# Substitutions in a minibinder against a DUF2958 protein

The binder covered a patch of strands, loops and helices on a DUF2958 domain-containing protein from Ruminococcus gnavus. Aromatic and aliphatic side chains made up much of this surface, with glutamates scattered among them.

Target sequence: MILMTQEIKNQLLESSYYPKEEDWMETTVIVKYFYPAGAATWLITGGEEVDGDWMLFGYVTLGYEWEWGSVLLSELENFSGFAGLKIERDLYSNGASVKELVQY

Starting binder, 89 residues: MTLSPRRESELIEYARSSPSPRRRELADALEEIMDEYAGASPRSRRARQRLLGKLDLVLLGVESSGDDRELAEAIPEIFREVARRIRRQ

The predicted pose of the binder on its target:
Amino acid sequence: MILMTQEIKNQLLESSYYPKEEDWMETTVIVKYFYPAGAATWLITGGEEVDGDWMLFGYVTLGYEWEWGSVLLSELENFSGFAGLKIERDLYSNGASVKELVQY
Amino acid sequence: MTLSPRRESELIEYARSSPSPRRRELADALEEIMDEYAGASPRSRRARQRLLGKLDLVLLGVESSGDDRELAEAIPEIFREVARRIRRQ
């Protein structure tokens, strides 16, 4: 599955790396990535291009607690877990805030 | 709650002694994080967040392999402690 589409790039270019909202939980999620055989989830709110890669910023969980952090696009693309499963892009998170997606 | 310095050292030593590449990778990541927090230079917010990002994928790799119960049981403890340290700055 393609993780970085042209639409996502366009949204990242229009975003700030860190959320502009005073409450970061109200920031719109540009894209949600997830590992399908577990609870790991990346709610991306911003990013910037770095040397042919993308440094992405978002709200991240492995299934326990959530924390704001970064991730390289290449790290997500290269990850391979149990049975060769890859990280996937959620097709249904359009327009939701961080708070809305954490609640669901 | 907090991962003690002795507990951190024990986890690093345990992971590093393993023939498994994933366990050695975890040991290297933990050591890098501990060195950053023990170092004389304050790290930038981005550098701290980058370290968490690297750790997240290493932890997911260990968890998804299913082989090492001791390390897998420690994963939530490790994640919480590193995230807490990042938030303090």

In the starting model, the binder's helix 3 lay across the patch, while helix 4 met the target's Y64, E65 and E67. All structures and outcomes here came from computation, and no affinity was measured. Each variant was compared with the parent sequence, meaning the best design up to that point.

## L57D

The binder's L57, in helix 3, packed against the target's W42 and E75. With aspartate there, the variant underperformed in silico by a wide margin and could not be placed reliably on the target. The substitution probably both removed a hydrophobic contact and set a negative charge beside E75.

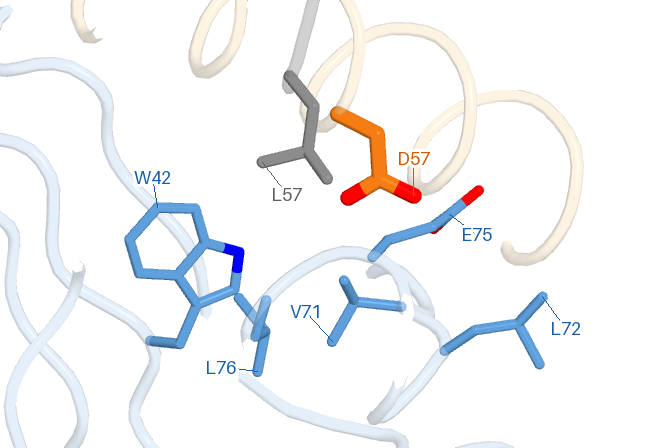
L57D overlaid on the parent's pose near target W42, V71 and E75, with the old side chain gray, the new one orange and target residues blue. Here and below, any dashes link polar atoms that lie close in one sampled model; the text goes by what most predictions agree on, which may be fewer bonds.

## G61I

G61 in binder helix 3 only grazed the target's F79. Isoleucine fell far short of the parent sequence, and the predicted binding mode became uncertain. A branched side chain may have needed more room than this spot offered.

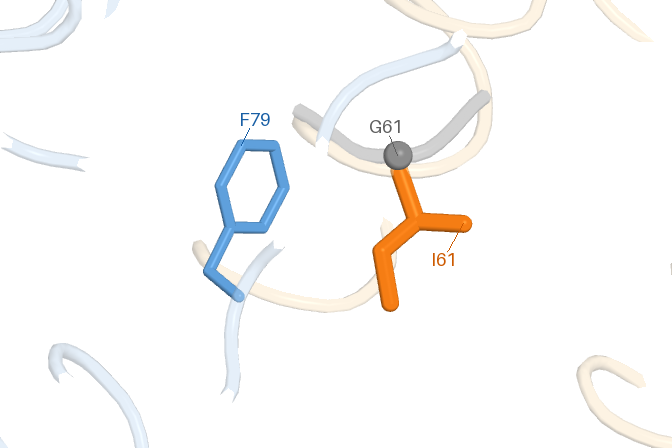
G61I beside target F79.

## L60M

The binder's L60, also in helix 3, rested against target Y35, A40 and F79. The methionine variant underperformed. M60 kept those partners and reached target W42 and L62, but binder L57 lost W42, A83 lost target E67, and R22 lost its hydrogen bond to the target's S80 backbone. The longer side chain may have gained its contacts at its neighbours' expense.

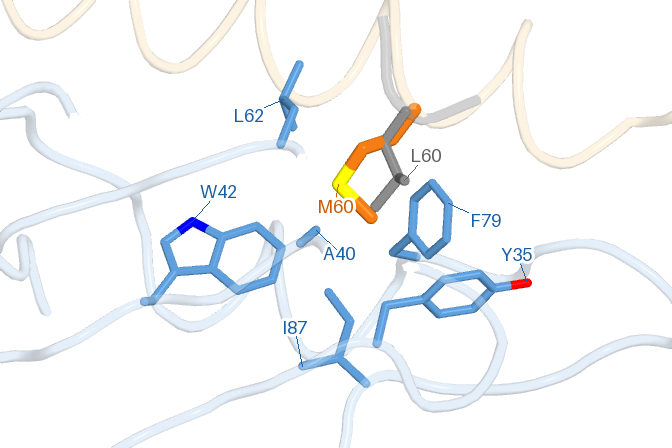
L60M among target Y35, A40, W42, L62 and F79.

## Q49L and S65A

In binder helix 3, Q49 hydrogen-bonded to target Y18, packed against Y18 and F57, and made a backbone hydrogen bond with S70. Binder S65 had no consistent partner. The double substitution outperformed in silico and became the parent sequence.

L49 gave up the hydrogen bond to Y18 but kept the packing and the S70 backbone bond, and added target W68 and G69. A65 brushed target F82, while binder R22 lost its bond to S80. Leucine plausibly suited the aromatic surroundings, although neither substitution was tested alone.

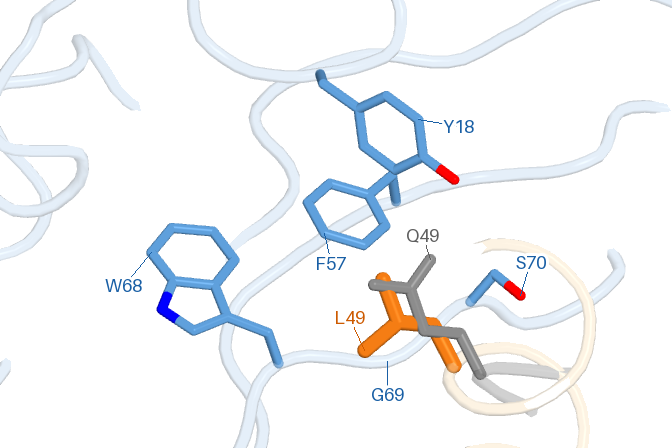
Q49L with target Y18, F57, W68, G69 and S70.

## G53I

Binder G53 lay in helix 3, lightly touching target S70. Isoleucine here underperformed heavily, leaving no dependable model of the complex. The helix probably ran too close to the target strand to admit a bulky side chain.

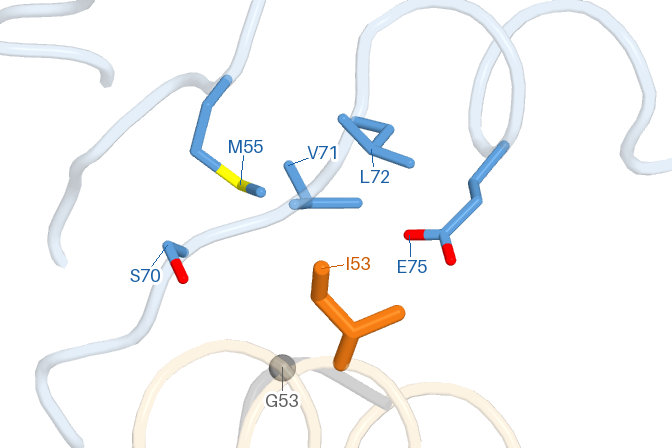
G53I overlaid on the parent's pose near target S70, V71 and L72.

## L57Y

Tyrosine replaced the binder leucine that lay against target W42 and E75. The result was far below the parent sequence, with no well-defined placement. Taken with L57D, this suggested that the site required a nonpolar side chain of limited size.

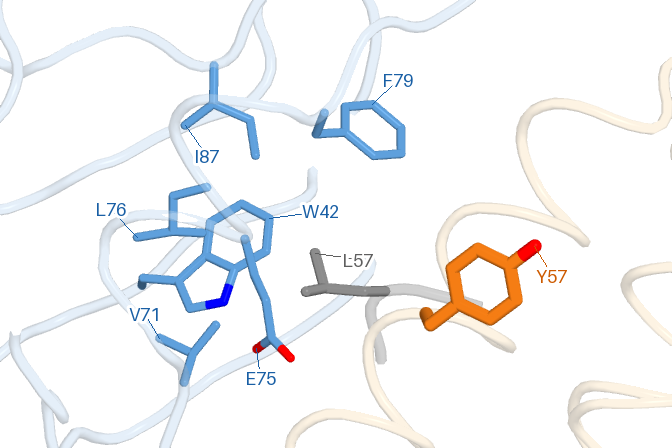
L57Y overlaid on the parent's pose near target W42, V71, E75 and F79.

## L59F and L60F

On binder helix 3, L59 contacted target L62, and L60 contacted Y35, A40 and F79. Changing both to phenylalanine made the design underperform severely. No trustworthy pose emerged. The rigid rings may have crowded the interface, but the loss could not be assigned to either one.

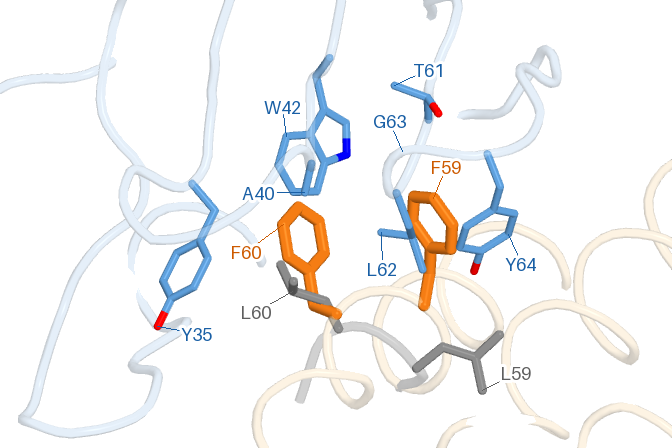
L59F and L60F overlaid on the parent's pose near target Y35, A40, W42 and L62.

## R50Y

R50 in binder helix 3 packed against target M55 and L72, formed a salt bridge with E75 and made a backbone hydrogen bond with S70. The tyrosine variant trailed its parent by a long way, and its position on the target was unresolved. Arginine combines a flexible aliphatic stem with a positive tip, which a neutral ring probably could not replace.

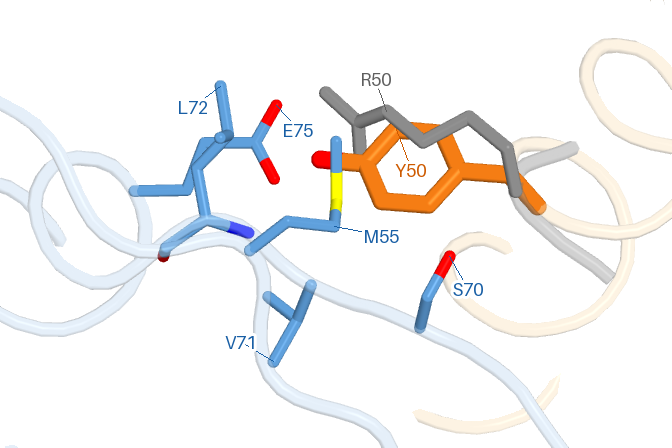
R50Y overlaid on the parent's pose near target M55, S70, L72 and E75.

## R87P

Near the end of binder helix 4, R87 formed a salt bridge with target E67. Proline brought a steep drop in predicted performance, and no convincing complex was obtained. It removed the positive charge and, lacking a backbone NH, may also have disturbed the helix.

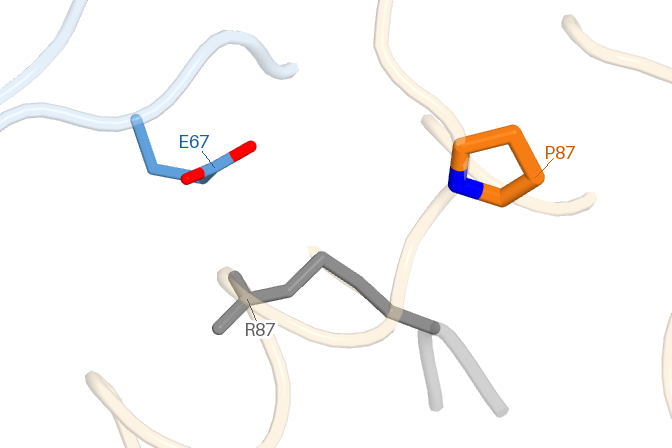
R87P overlaid on the parent's pose beside target E67.

## K54I and P76V

Binder K54, in helix 3, made marginal contact with target E75, while P76 in helix 4 sat against target Y64. Together the substitutions underperformed badly and left the binding mode in doubt. Losing a positive charge near E75 or the proline's fit against Y64 could each have contributed.

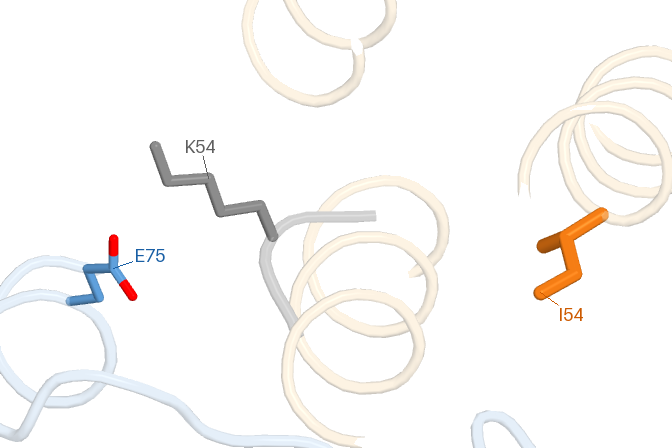
K54I overlaid on the parent's pose beside target E75.

## R45Y

The binder's R45 lay against target W24. With tyrosine in its place, the design ranked far beneath the parent sequence and had no reliable pose. Arginine can stack on tryptophan while staying flexible, and the stiffer ring may have fitted poorly, though the contacts gave no firm explanation.

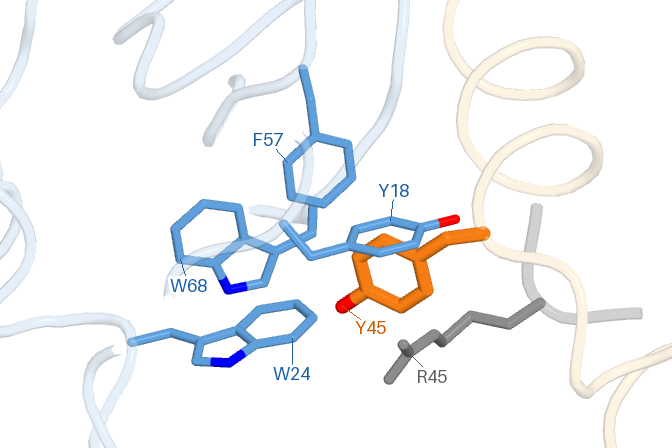
R45Y overlaid on the parent's pose near target Y18, W24, F57 and W68.

## F79H

F79 in binder helix 4 packed against target Y64, E65 and E67. The histidine variant outperformed in silico and was carried forward, along with Q49L and S65A.

H79 packed against target L62 and Y64 and hydrogen-bonded to Y64. Elsewhere, binder R45 gained a salt bridge with target E21, and L59 lost contact with L62. A smaller ring able to form hydrogen bonds probably suited this partly polar, acidic edge better than phenylalanine did.

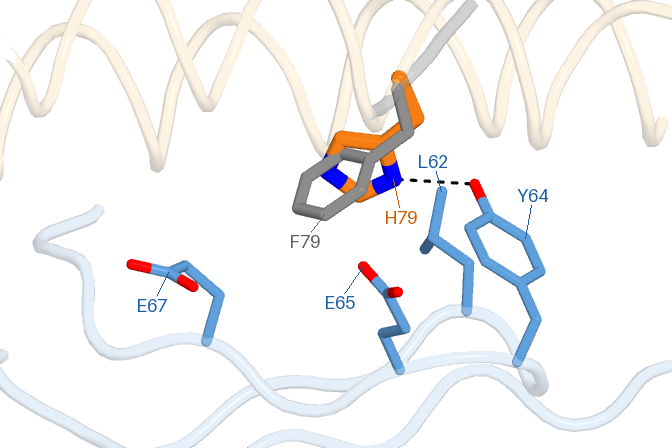
F79H with target L62, Y64, E65 and E67.

## G53T

In the new parent sequence, binder G53 skimmed target G69 and S70. Threonine underperformed by a large margin.

T53 packed against target G69, S70 and V71 and hydrogen-bonded to the S70 backbone, and binder H79 gained a hydrogen bond to target E67. However, binder D56 left target V60 for L62 and came near the like-charged E67, L57 lost target V71, and the R45 salt bridge to E21 disappeared. As with isoleucine, a branched side chain seemed to prevent the close seating that glycine allowed.

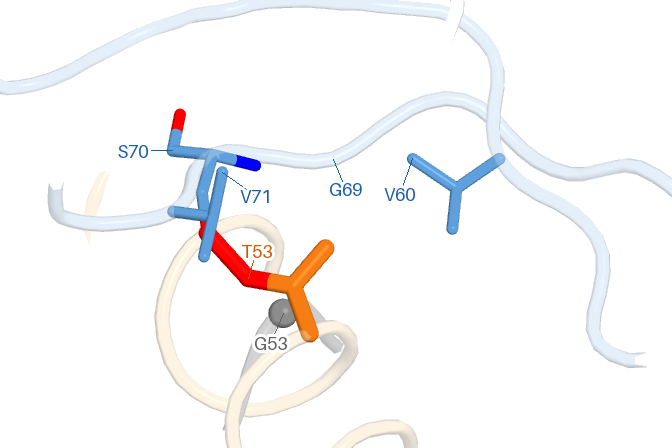
G53T with target V60, G69, S70 and V71.

## D56Y

Binder D56, in helix 3, touched target V60. Tyrosine at this position underperformed the parent sequence. Y56 kept V60 and reached target E67, but binder H79 lost target L62, and R80 lost its salt bridge with target E65. The ring may have intruded where helix 4 met the target.

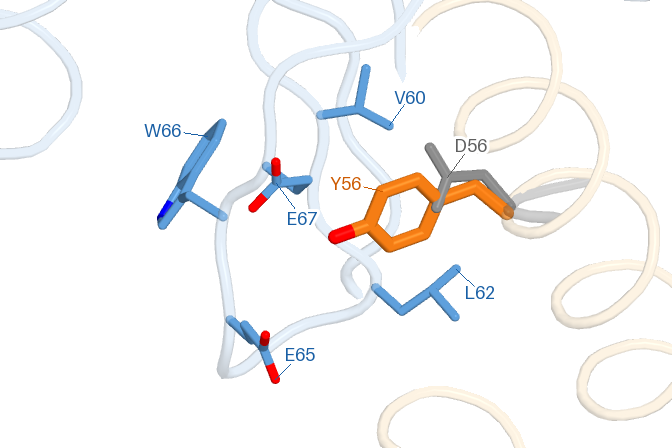
D56Y with target V60, L62, E65 and E67.

## L49E and E63M

Binder L49 packed against target F57, W68 and G69 and shared a backbone hydrogen bond with S70. Farther along helix 3, E63 only just reached target L62. The variant performed about level with the parent sequence, which was retained.

E49 hydrogen-bonded to target Y18, packed against Y18 and F57, and kept the S70 bond, much as glutamine had. M63 packed against target L62 and Y64, while binder L57 and I75 gained target F79 and Y64, respectively. Binder R45 lost target W24 and E21, and R50 lost its salt bridge with E75. Gains and losses may have cancelled, leaving each substitution's effect unknown.

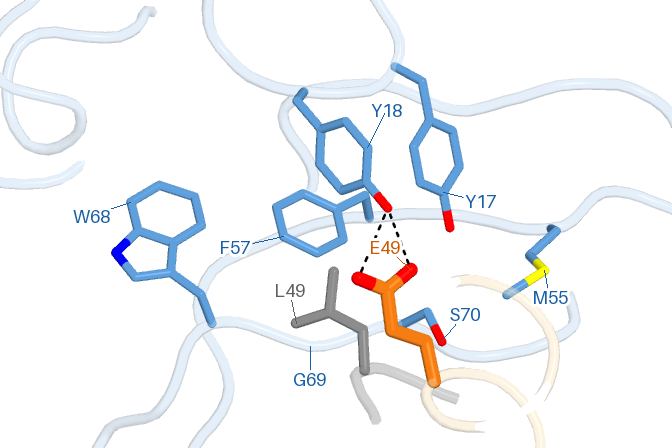
L49E with target Y18, F57, W68, G69 and S70.

## L57Y with H79 present

In this parent sequence, binder L57 lay against target W42, V71 and E75. Tyrosine again underperformed sharply. The binder shifted, and Y57 touched target F79 in place of those partners. Binder R45 lost target Y18 and E21, and L49 lost G69. The ring was probably too large for the leucine's site and displaced the helix.

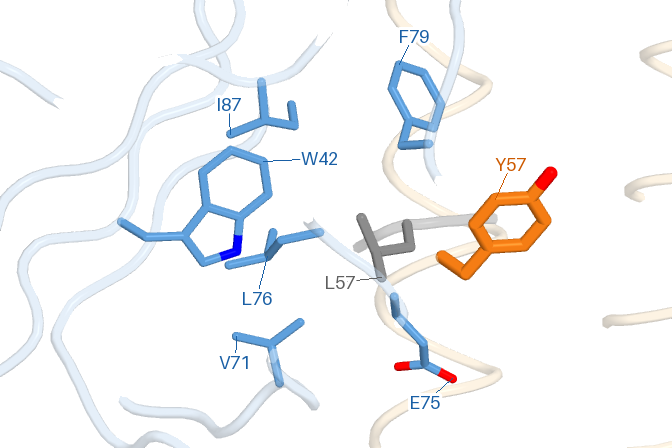
L57Y with target W42, V71, E75 and F79.

## The best design and what the predictions favor

The best design carried Q49L, S65A and F79H. It far outperformed the starting binder in silico, and its interface was predicted with confidence.

Final sequence: MTLSPRRESELIEYARSSPSPRRRELADALEEIMDEYAGASPRSRRARLRLLGKLDLVLLGVESAGDDRELAEAIPEIHREVARRIRRQ

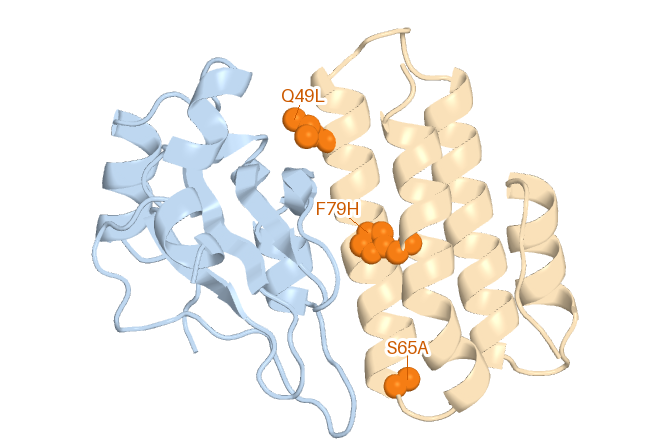
The final complex, with the target pale blue, the binder pale orange and the side chains that differ from the start as orange spheres.

The predictions favored a closely seated helix 3 with compact hydrophobic side chains: leucine at binder position 57 against target W42 and V71, and leucine at 60 against Y35, A40 and F79. Glycine was preferred at binder positions 53 and 61. Leucine at 49 fitted against target F57 and W68, though its benefit was seen only together with S65A.

Around this core, the models paired binder arginines with target glutamates: R45 with E21, R46 with E48, R50 with E75, R80 with E65 and R87 with E67. Of these, positions 45, 50 and 87 were tested, and each fared better as arginine. At binder position 79, a small polar ring that could hydrogen-bond to target Y64 was favored.

The predictions argued against negative charge at binder position 57, branched side chains at 53 or 61, methionine at 60, proline at 87, and tyrosine at 45, 50, 56 or 57. Extra contacts from a larger side chain did not help when neighbouring interactions were lost.